Nanobody designs against a bacterial TIGR00725 family protein

The binder covers a helical surface of this TIGR00725 family protein, rich in aromatic and aliphatic side chains and bordered by loops that carry charged residues. All structures and changes in binding described here are computed, not measured.

Target: MSESSDINKKTSASSACPVAERSGASFAVKSLDSLKIIAVLGGRECDSETYQNAYKVGKEIASRGGILICGGRTGVMEAACKGAVEEGGLTIGILPGNDISNANPYVKIPVPTGIGIARNSIIVRTCSAAIAISGKYGTLSEIAYCFQVGKPVCSLGSWKIDGLKQVSTPEEAVEFAFNLAKYATKVQRNNENL

Starting nanobody: QLQLQESGPGLVKPSETLSLTCTVSGGSSTADEIIRGWIRQPPGKGLEWIGHIDSSGSTYYNPSLENRVTISVDTSKNQFSLKLSSVTAADTAVYYCARADFIYSEDKDEEKDYRGQGTLVTVSS

Predicted starting complex, target first:
Amino acid sequence: MSESSDINKKTSASSACPVAERSGASFAVKSLDSLKIIAVLGGRECDSETYQNAYKVGKEIASRGGILICGGRTGVMEAACKGAVEEGGLTIGILPGNDISNANPYVKIPVPTGIGIARNSIIVRTCSAAIAISGKYGTLSEIAYCFQVGKPVCSLGSWKIDGLKQVSTPEEAVEFAFNLAKYATKVQRNNENL
Amino acid sequence: QLQLQESGPGLVKPSETLSLTCTVSGGSSTADEIIRGWIRQPPGKGLEWIGHIDSSGSTYYNPSLENRVTISVDTSKNQFSLKLSSVTAADTAVYYCARADFIYSEDKDEEKDYRGQGTLVTVSS
């Protein structure tokens, strides 16, 4: 074979062709199995440490080519969206109301639902995995939805409950989410009625 | 203004059903949506989510408890309840009822959280 897989793969990766293909086709070509949509669950208020953690989570999701989905509001959601957008990533906000006026400024794709907190089912069913950051009972309801439908979810300074994987850093949270997002995409939903 | 108060037996025998009621008092709510739920704290351990029920009547239960838990609402009495069947000593805990009210407006969303003072339930012969 005159085209060694070692050299041609590196040459292809270093050539303008992969870069041009990414800039020209990045929005159109990916399959659902390769697409990672990571949910960030968290409250509308947060302290500065929580804000920094959410921001770093958002940035790391985007740097790995993931799409961020959230409730589209303030606090943790806004910090994560800001981190993702500043890293060039895409953010989806699934909003509780009938229009987009309440989306935080870093939501690139605002989706009004008019179904209030029931929109959490849309967030959870759309994502490949979820990261819960701090939060209150609204966040607990999203975590509960993850349990009900068998969606992988971890906690970064959020609720400490049985079955919820605890992580200590933004990097660990995103590593967890991306690793199990592959697995969850392939697993059938036979266990959603536990 | 809203106040939550747990009521029910403080002592339950093994294999029986633990039954608690949360009574909501102290004002009116203009919430657009309400979540009502139960959490507990076993002695020397962290909080454990038991389950909750939303405004649509959908219930969500901790998978480790799901076959033993029933949460229900009686809006006419401003009450919601927990039943946990087939209890063992591992179910000894302080039980809290909790409620979150969500208010959506043009300029801001609000979440108002309420929790009862907690009631100790001991499972013992």

Numbering runs sequentially along each chain rather than by an antibody scheme. Initially, CDR1 lies against target Ile117, CDR2 and the framework cover the helix around target Ala144, and CDR3 reaches target Tyr137, Arg44 and Arg73. Each design is made from, and compared with, the best one so far, called the parent sequence.

1. A100V+D109E is predicted to render the binder less potent. Val100 rests on target Tyr137, which alanine only grazes, but binder Ala98 loses its own contact with that ring. Glu109 forms salt bridges with target Arg44 and Arg73, yet gives up the aspartate's backbone hydrogen bond to Arg44 and its packing against Arg73. Either replacement could be responsible, and neither is kept.

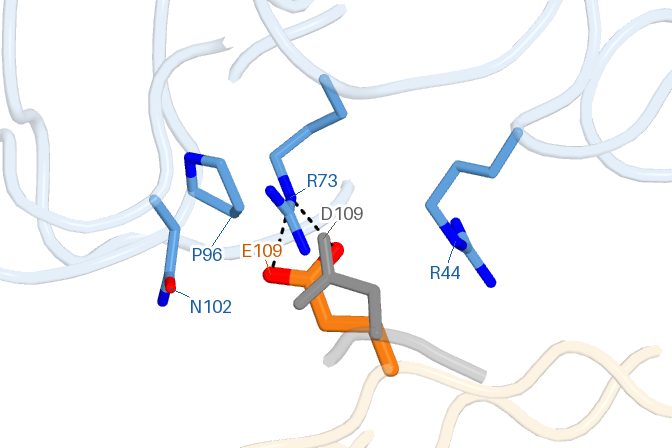
D109E near target Arg44 and Arg73, with the old side chain in gray, the new one in orange and target residues in blue. In every panel, a dashed line is a polar contact in that particular model; a bond that most other predictions lack is treated as absent in the text.

2. With Y104F+D113Y in place, the modelled binder appears to underperform the parent sequence. Phe104 retains the contacts with target Pro96 and Gly116 and adds Ile117. Tyr113 stays against target Tyr137 but trades Lys136 for Trp159. Removing an acid beside a lysine may be costly, though the two replacements are not separated here.

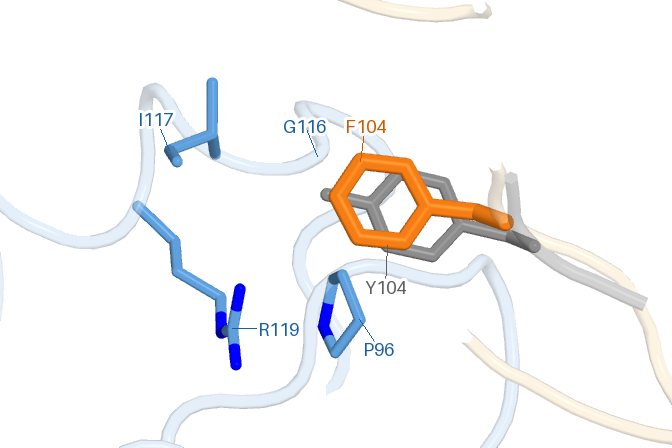
Y104F beside target Pro96, Gly116, Ile117 and Arg119.

3. F102Y is expected to weaken binding. In CDR3, Phe102 fits against target Ile117 and Gly138, whereas tyrosine keeps only Ile117. The added hydroxyl probably suits this close approach to the target backbone less well than a bare ring edge does.

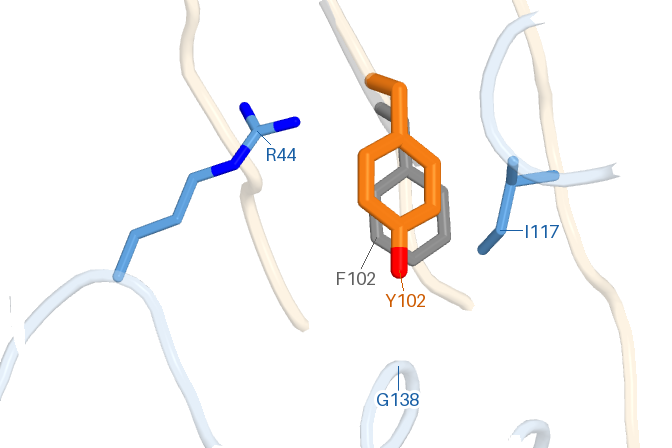
F102Y among target Arg44, Ile117 and Gly138.

4. Consider S105D, which is predicted to leave binding about the same. This CDR3 serine only brushes target Asn102, and aspartate remains at the fringe of Asn102 and Arg73. The new charge seems too peripheral to matter, and serine stays.

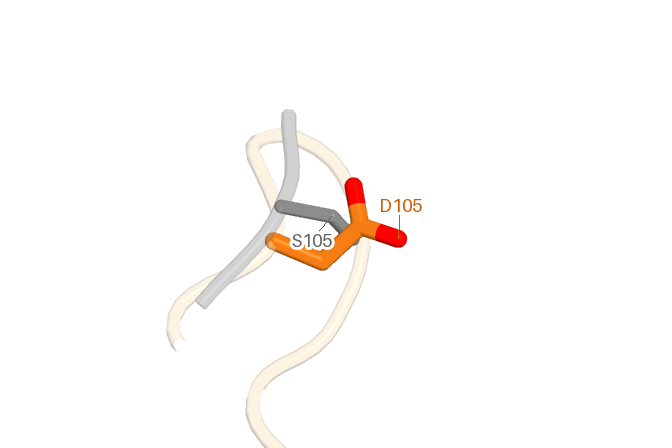
S105D, with no target residue close enough to be drawn.

5. The D113Q variant is computed to bind the target worse. Glutamine preserves the contacts with target Lys136 and Tyr137 and adds a hydrogen bond to the Tyr137 backbone, while binder Ile35 loses touch with target Ile117. That loss, or the missing negative charge near Lys136, may outweigh the extra bond.

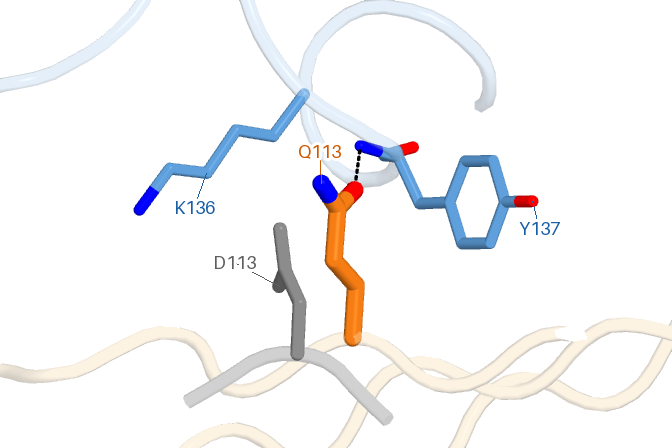
D113Q beside target Lys136 and Tyr137.

6. Under F102Y+Y104F, interaction with the target is predicted to be disfavoured. Tyr102 hydrogen-bonds to the backbone of target Gly138 instead of nestling against it, and Phe104 keeps the contacts with target Pro96 and Gly116. Since F102Y also fares worse alone, it is the likelier cause. The starting nanobody remains the parent sequence.

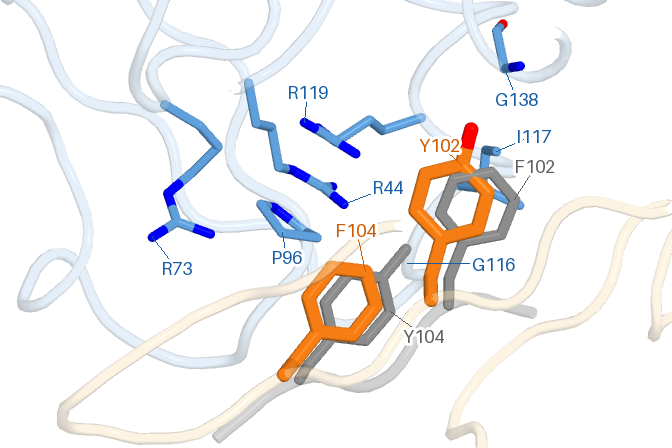
F102Y+Y104F with target residues including Pro96, Gly116, Ile117 and Gly138.

7. Y60L renders the binder more potent in the prediction. Leucine at this CDR2 position holds the tyrosine's contacts with target Tyr145 and Gln148 and also reaches Ala144. Elsewhere, binder Glu111 settles against target Lys136. A compact, branched side chain plausibly fits between the helix turns better than a long, flat ring. Y60L is carried forward.

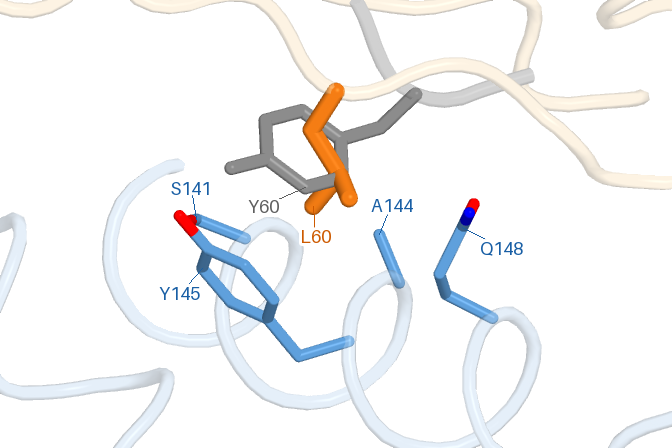
Y60L facing target Ser141, Ala144, Tyr145 and Gln148.

8. With E33D+D54E in place, the binder is predicted to outbind the parent sequence. In CDR1, the shorter Asp33 lets go of target Gly116 but still touches Ile117 and hydrogen-bonds to its backbone. In CDR2, Asp54 has no lasting partner, whereas the longer Glu54 reaches a hydrogen bond with target Tyr145. That bond is an attractive explanation, but neither replacement is tested alone. Both are kept.

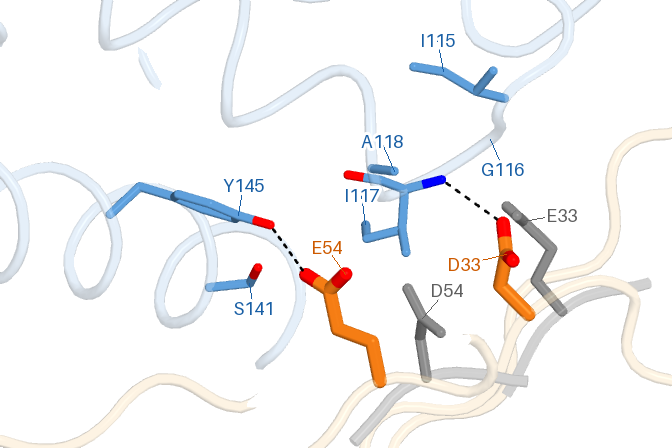
E33D+D54E with target residues including Gly116, Ile117 and Tyr145.

9. D33R is expected to weaken binding. Arginine still leans on target Ile117, but its hydrogen bond goes to the backbone of Ile115 instead. A carboxylate can accept a bond from a backbone NH, while arginine's side chain can only donate, which may explain why the Ile117 bond disappears. Asp33 stays.

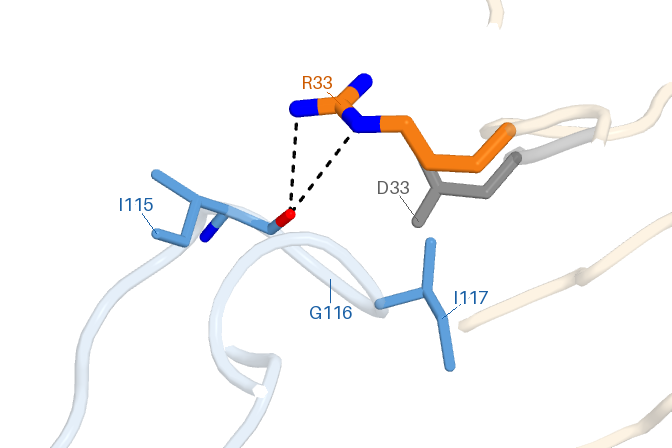
D33R alongside target Ile115, Gly116 and Ile117.

10. Consider S105E, which leaves computed binding much as it is. Serine skims target Arg73, and glutamate gains a hydrogen bond to it through the binder backbone. The acid itself forms no salt bridge, perhaps explaining the lack of benefit. The parent sequence is unchanged.

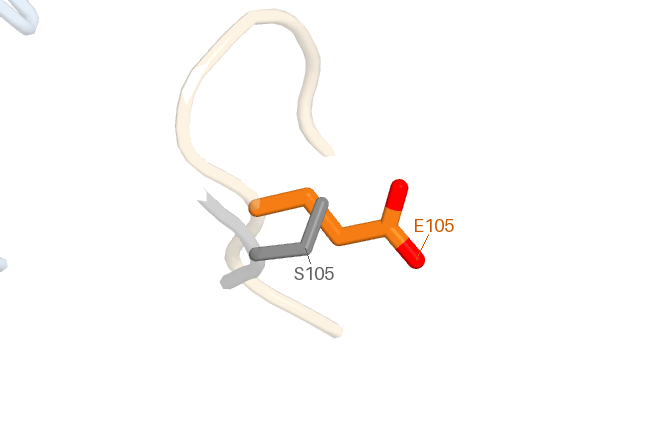
S105E, shown without target residues because none lies close enough.

11. The H52N variant is predicted to bind the target better. Histidine in CDR2 sits against target Ser141, whereas asparagine both touches and hydrogen-bonds to target Tyr137. Binder Phe102 also gains contact with target Arg44. The smaller amide seems to supply a polar partner for a tyrosine that CDR3 already engages. H52N joins the parent sequence.

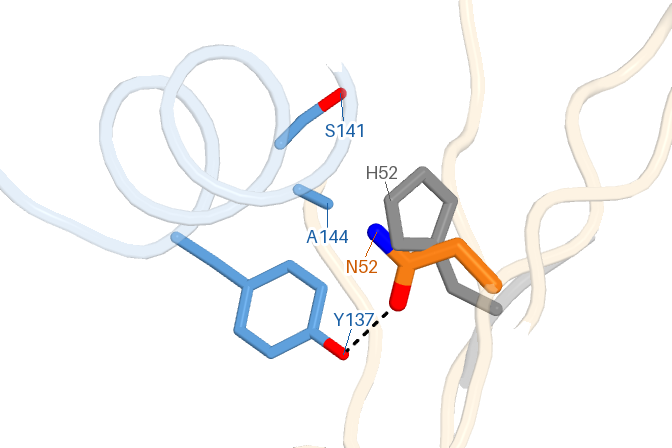
H52N near target Tyr137, Ser141 and Ala144.

12. Under D113G, the modelled interaction is strongly disfavoured. Asp113 lies against target Lys136 and Tyr137 and, in this parent sequence, hydrogen-bonds to the Tyr137 backbone. Glycine maintains none of this, and a new backbone hydrogen bond from binder Lys108 to target Arg73 does not compensate. Greater CDR3 flexibility may add to the cost.

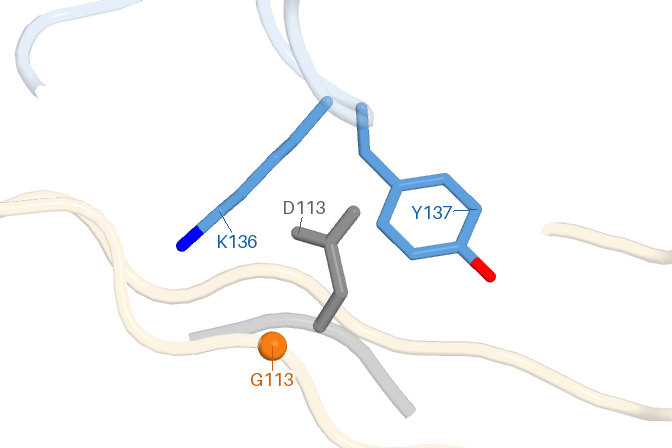
D113G next to target Lys136 and Tyr137.

13. E111G is predicted to make the binder less potent. Glu111 in CDR3 forms a salt bridge with target Arg44, engages Lys136 and hydrogen-bonds to the backbone of Tyr137 and Gly138. Glycine offers just a backbone hydrogen bond to Arg44, and binder Asp109 also loses its salt bridge to that arginine. New contacts elsewhere, with target Ser141 and Trp159, apparently cannot replace this polar network.

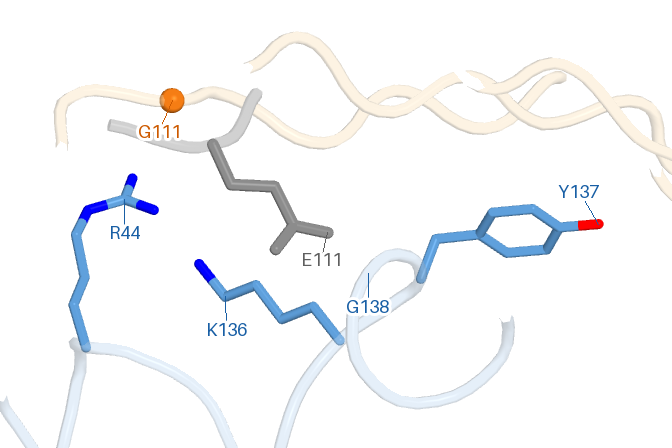
E111G amid target Arg44, Lys136, Tyr137 and Gly138.

14. With I35V+S105T in place, the binder appears to match the parent sequence in predicted binding. Val35 in CDR1 meets target Ile117 and Tyr137 as isoleucine does, and Thr105 retains the backbone hydrogen bond that serine now makes to target Arg73. Binder Glu111 loses its salt bridge to target Arg44 without an evident net cost. Neither conservative replacement is adopted.

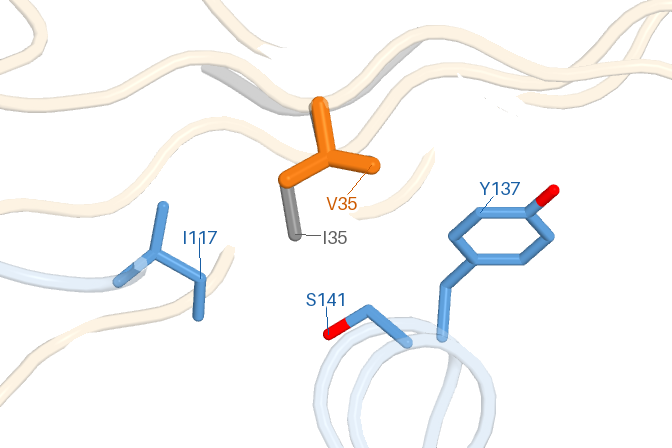
I35V near target Ile117, Tyr137 and Ser141.

15. S105D, now on the current parent sequence, is expected to leave binding as is. The backbone hydrogen bond to target Arg73 fades to a glancing contact. Gaining that bond in design 10 makes equally little difference, so it probably contributes little. Serine is retained.

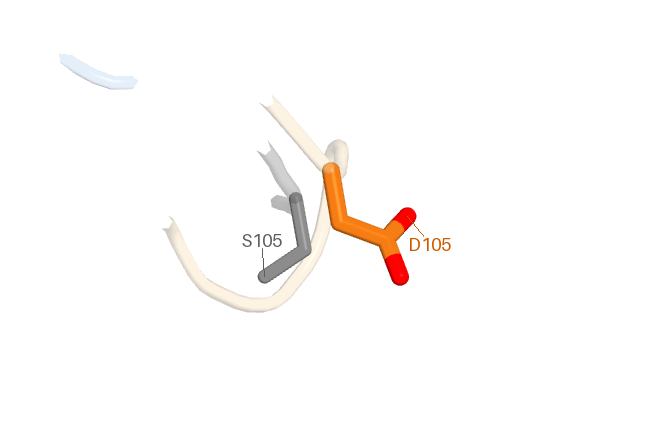
S105D on the binder, with no target residue near enough to appear.

16. Consider D33N+F102H, which greatly worsens predicted binding. Asn33 loses the hydrogen bond to target Ile117 and scarcely reaches that residue. His102 hydrogen-bonds to target Arg44 but abandons Ile117 and Gly138. Farther away, binder Trp49 leaves target Phe147 and binder Tyr61 loses its backbone bond to target Gln148, although binder Glu48 does move clear of the like-charged target Asp162. Loosening both holds on Ile117 may shift the whole binder, but the blame cannot be divided.

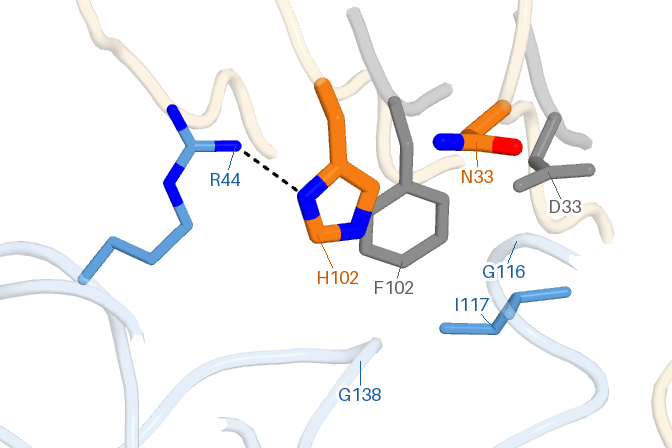
D33N+F102H with target Arg44, Gly116, Ile117 and Gly138.

17. The A100R variant is computed to bind the target far worse. Ala100 in CDR3 tucks its methyl group against target Tyr137. With arginine, the binder cannot be placed reliably, so no new contacts explain the result. A long, charged side chain may simply lack room here.

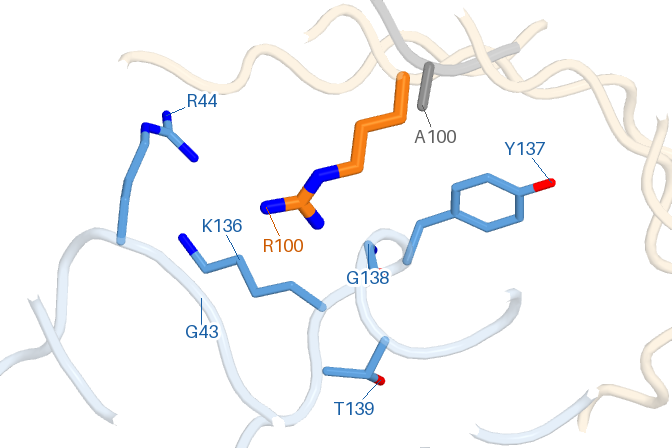
A100R with target residues including Arg44, Lys136, Tyr137 and Thr139.

The best design overall carries E33D+H52N+D54E+Y60L. It is predicted to bind far better than the starting nanobody, and its interface is modelled with confidence.

Final nanobody: QLQLQESGPGLVKPSETLSLTCTVSGGSSTADDIIRGWIRQPPGKGLEWIGNIESSGSTLYNPSLENRVTISVDTSKNQFSLKLSSVTAADTAVYYCARADFIYSEDKDEEKDYRGQGTLVTVSS

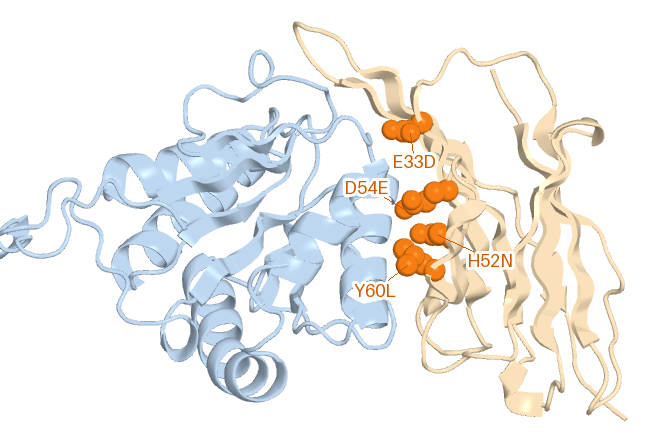
The final complex, with the target in pale blue, the binder in pale orange and side chains that differ from the start as orange spheres.

The predictions favour a binder that surrounds target Tyr137 and holds target Ile117. Around Tyr137, this means small side chains at binder positions 98 and 100, asparagine at 52, and the acids Glu111 and Asp113, which bond to the target backbone beside Lys136. At Ile117, it means an acidic hydrogen-bond acceptor at binder position 33, phenylalanine at 102 and a branched aliphatic residue at 35, with binder Tyr104 alongside.

Along the target helix from Leu140 to Gln148, the favoured binder has leucine at 60 and a glutamate at 54 long enough to reach target Tyr145, the latter tested only together with Asp33. Binder Trp49 and Pro63 add hydrophobic contacts from the framework, and at the charged rim binder Asp109 pairs with target Arg44 and Arg73.

Binder position 105 accepts serine, threonine or either acid with little predicted effect. The replacements to avoid are arginine at 33 or 100, more polar rings at 102, and any of those tried that remove the acid at 111 or 113. An added hydrogen bond is no guarantee of better predicted binding when it costs existing packing or charge.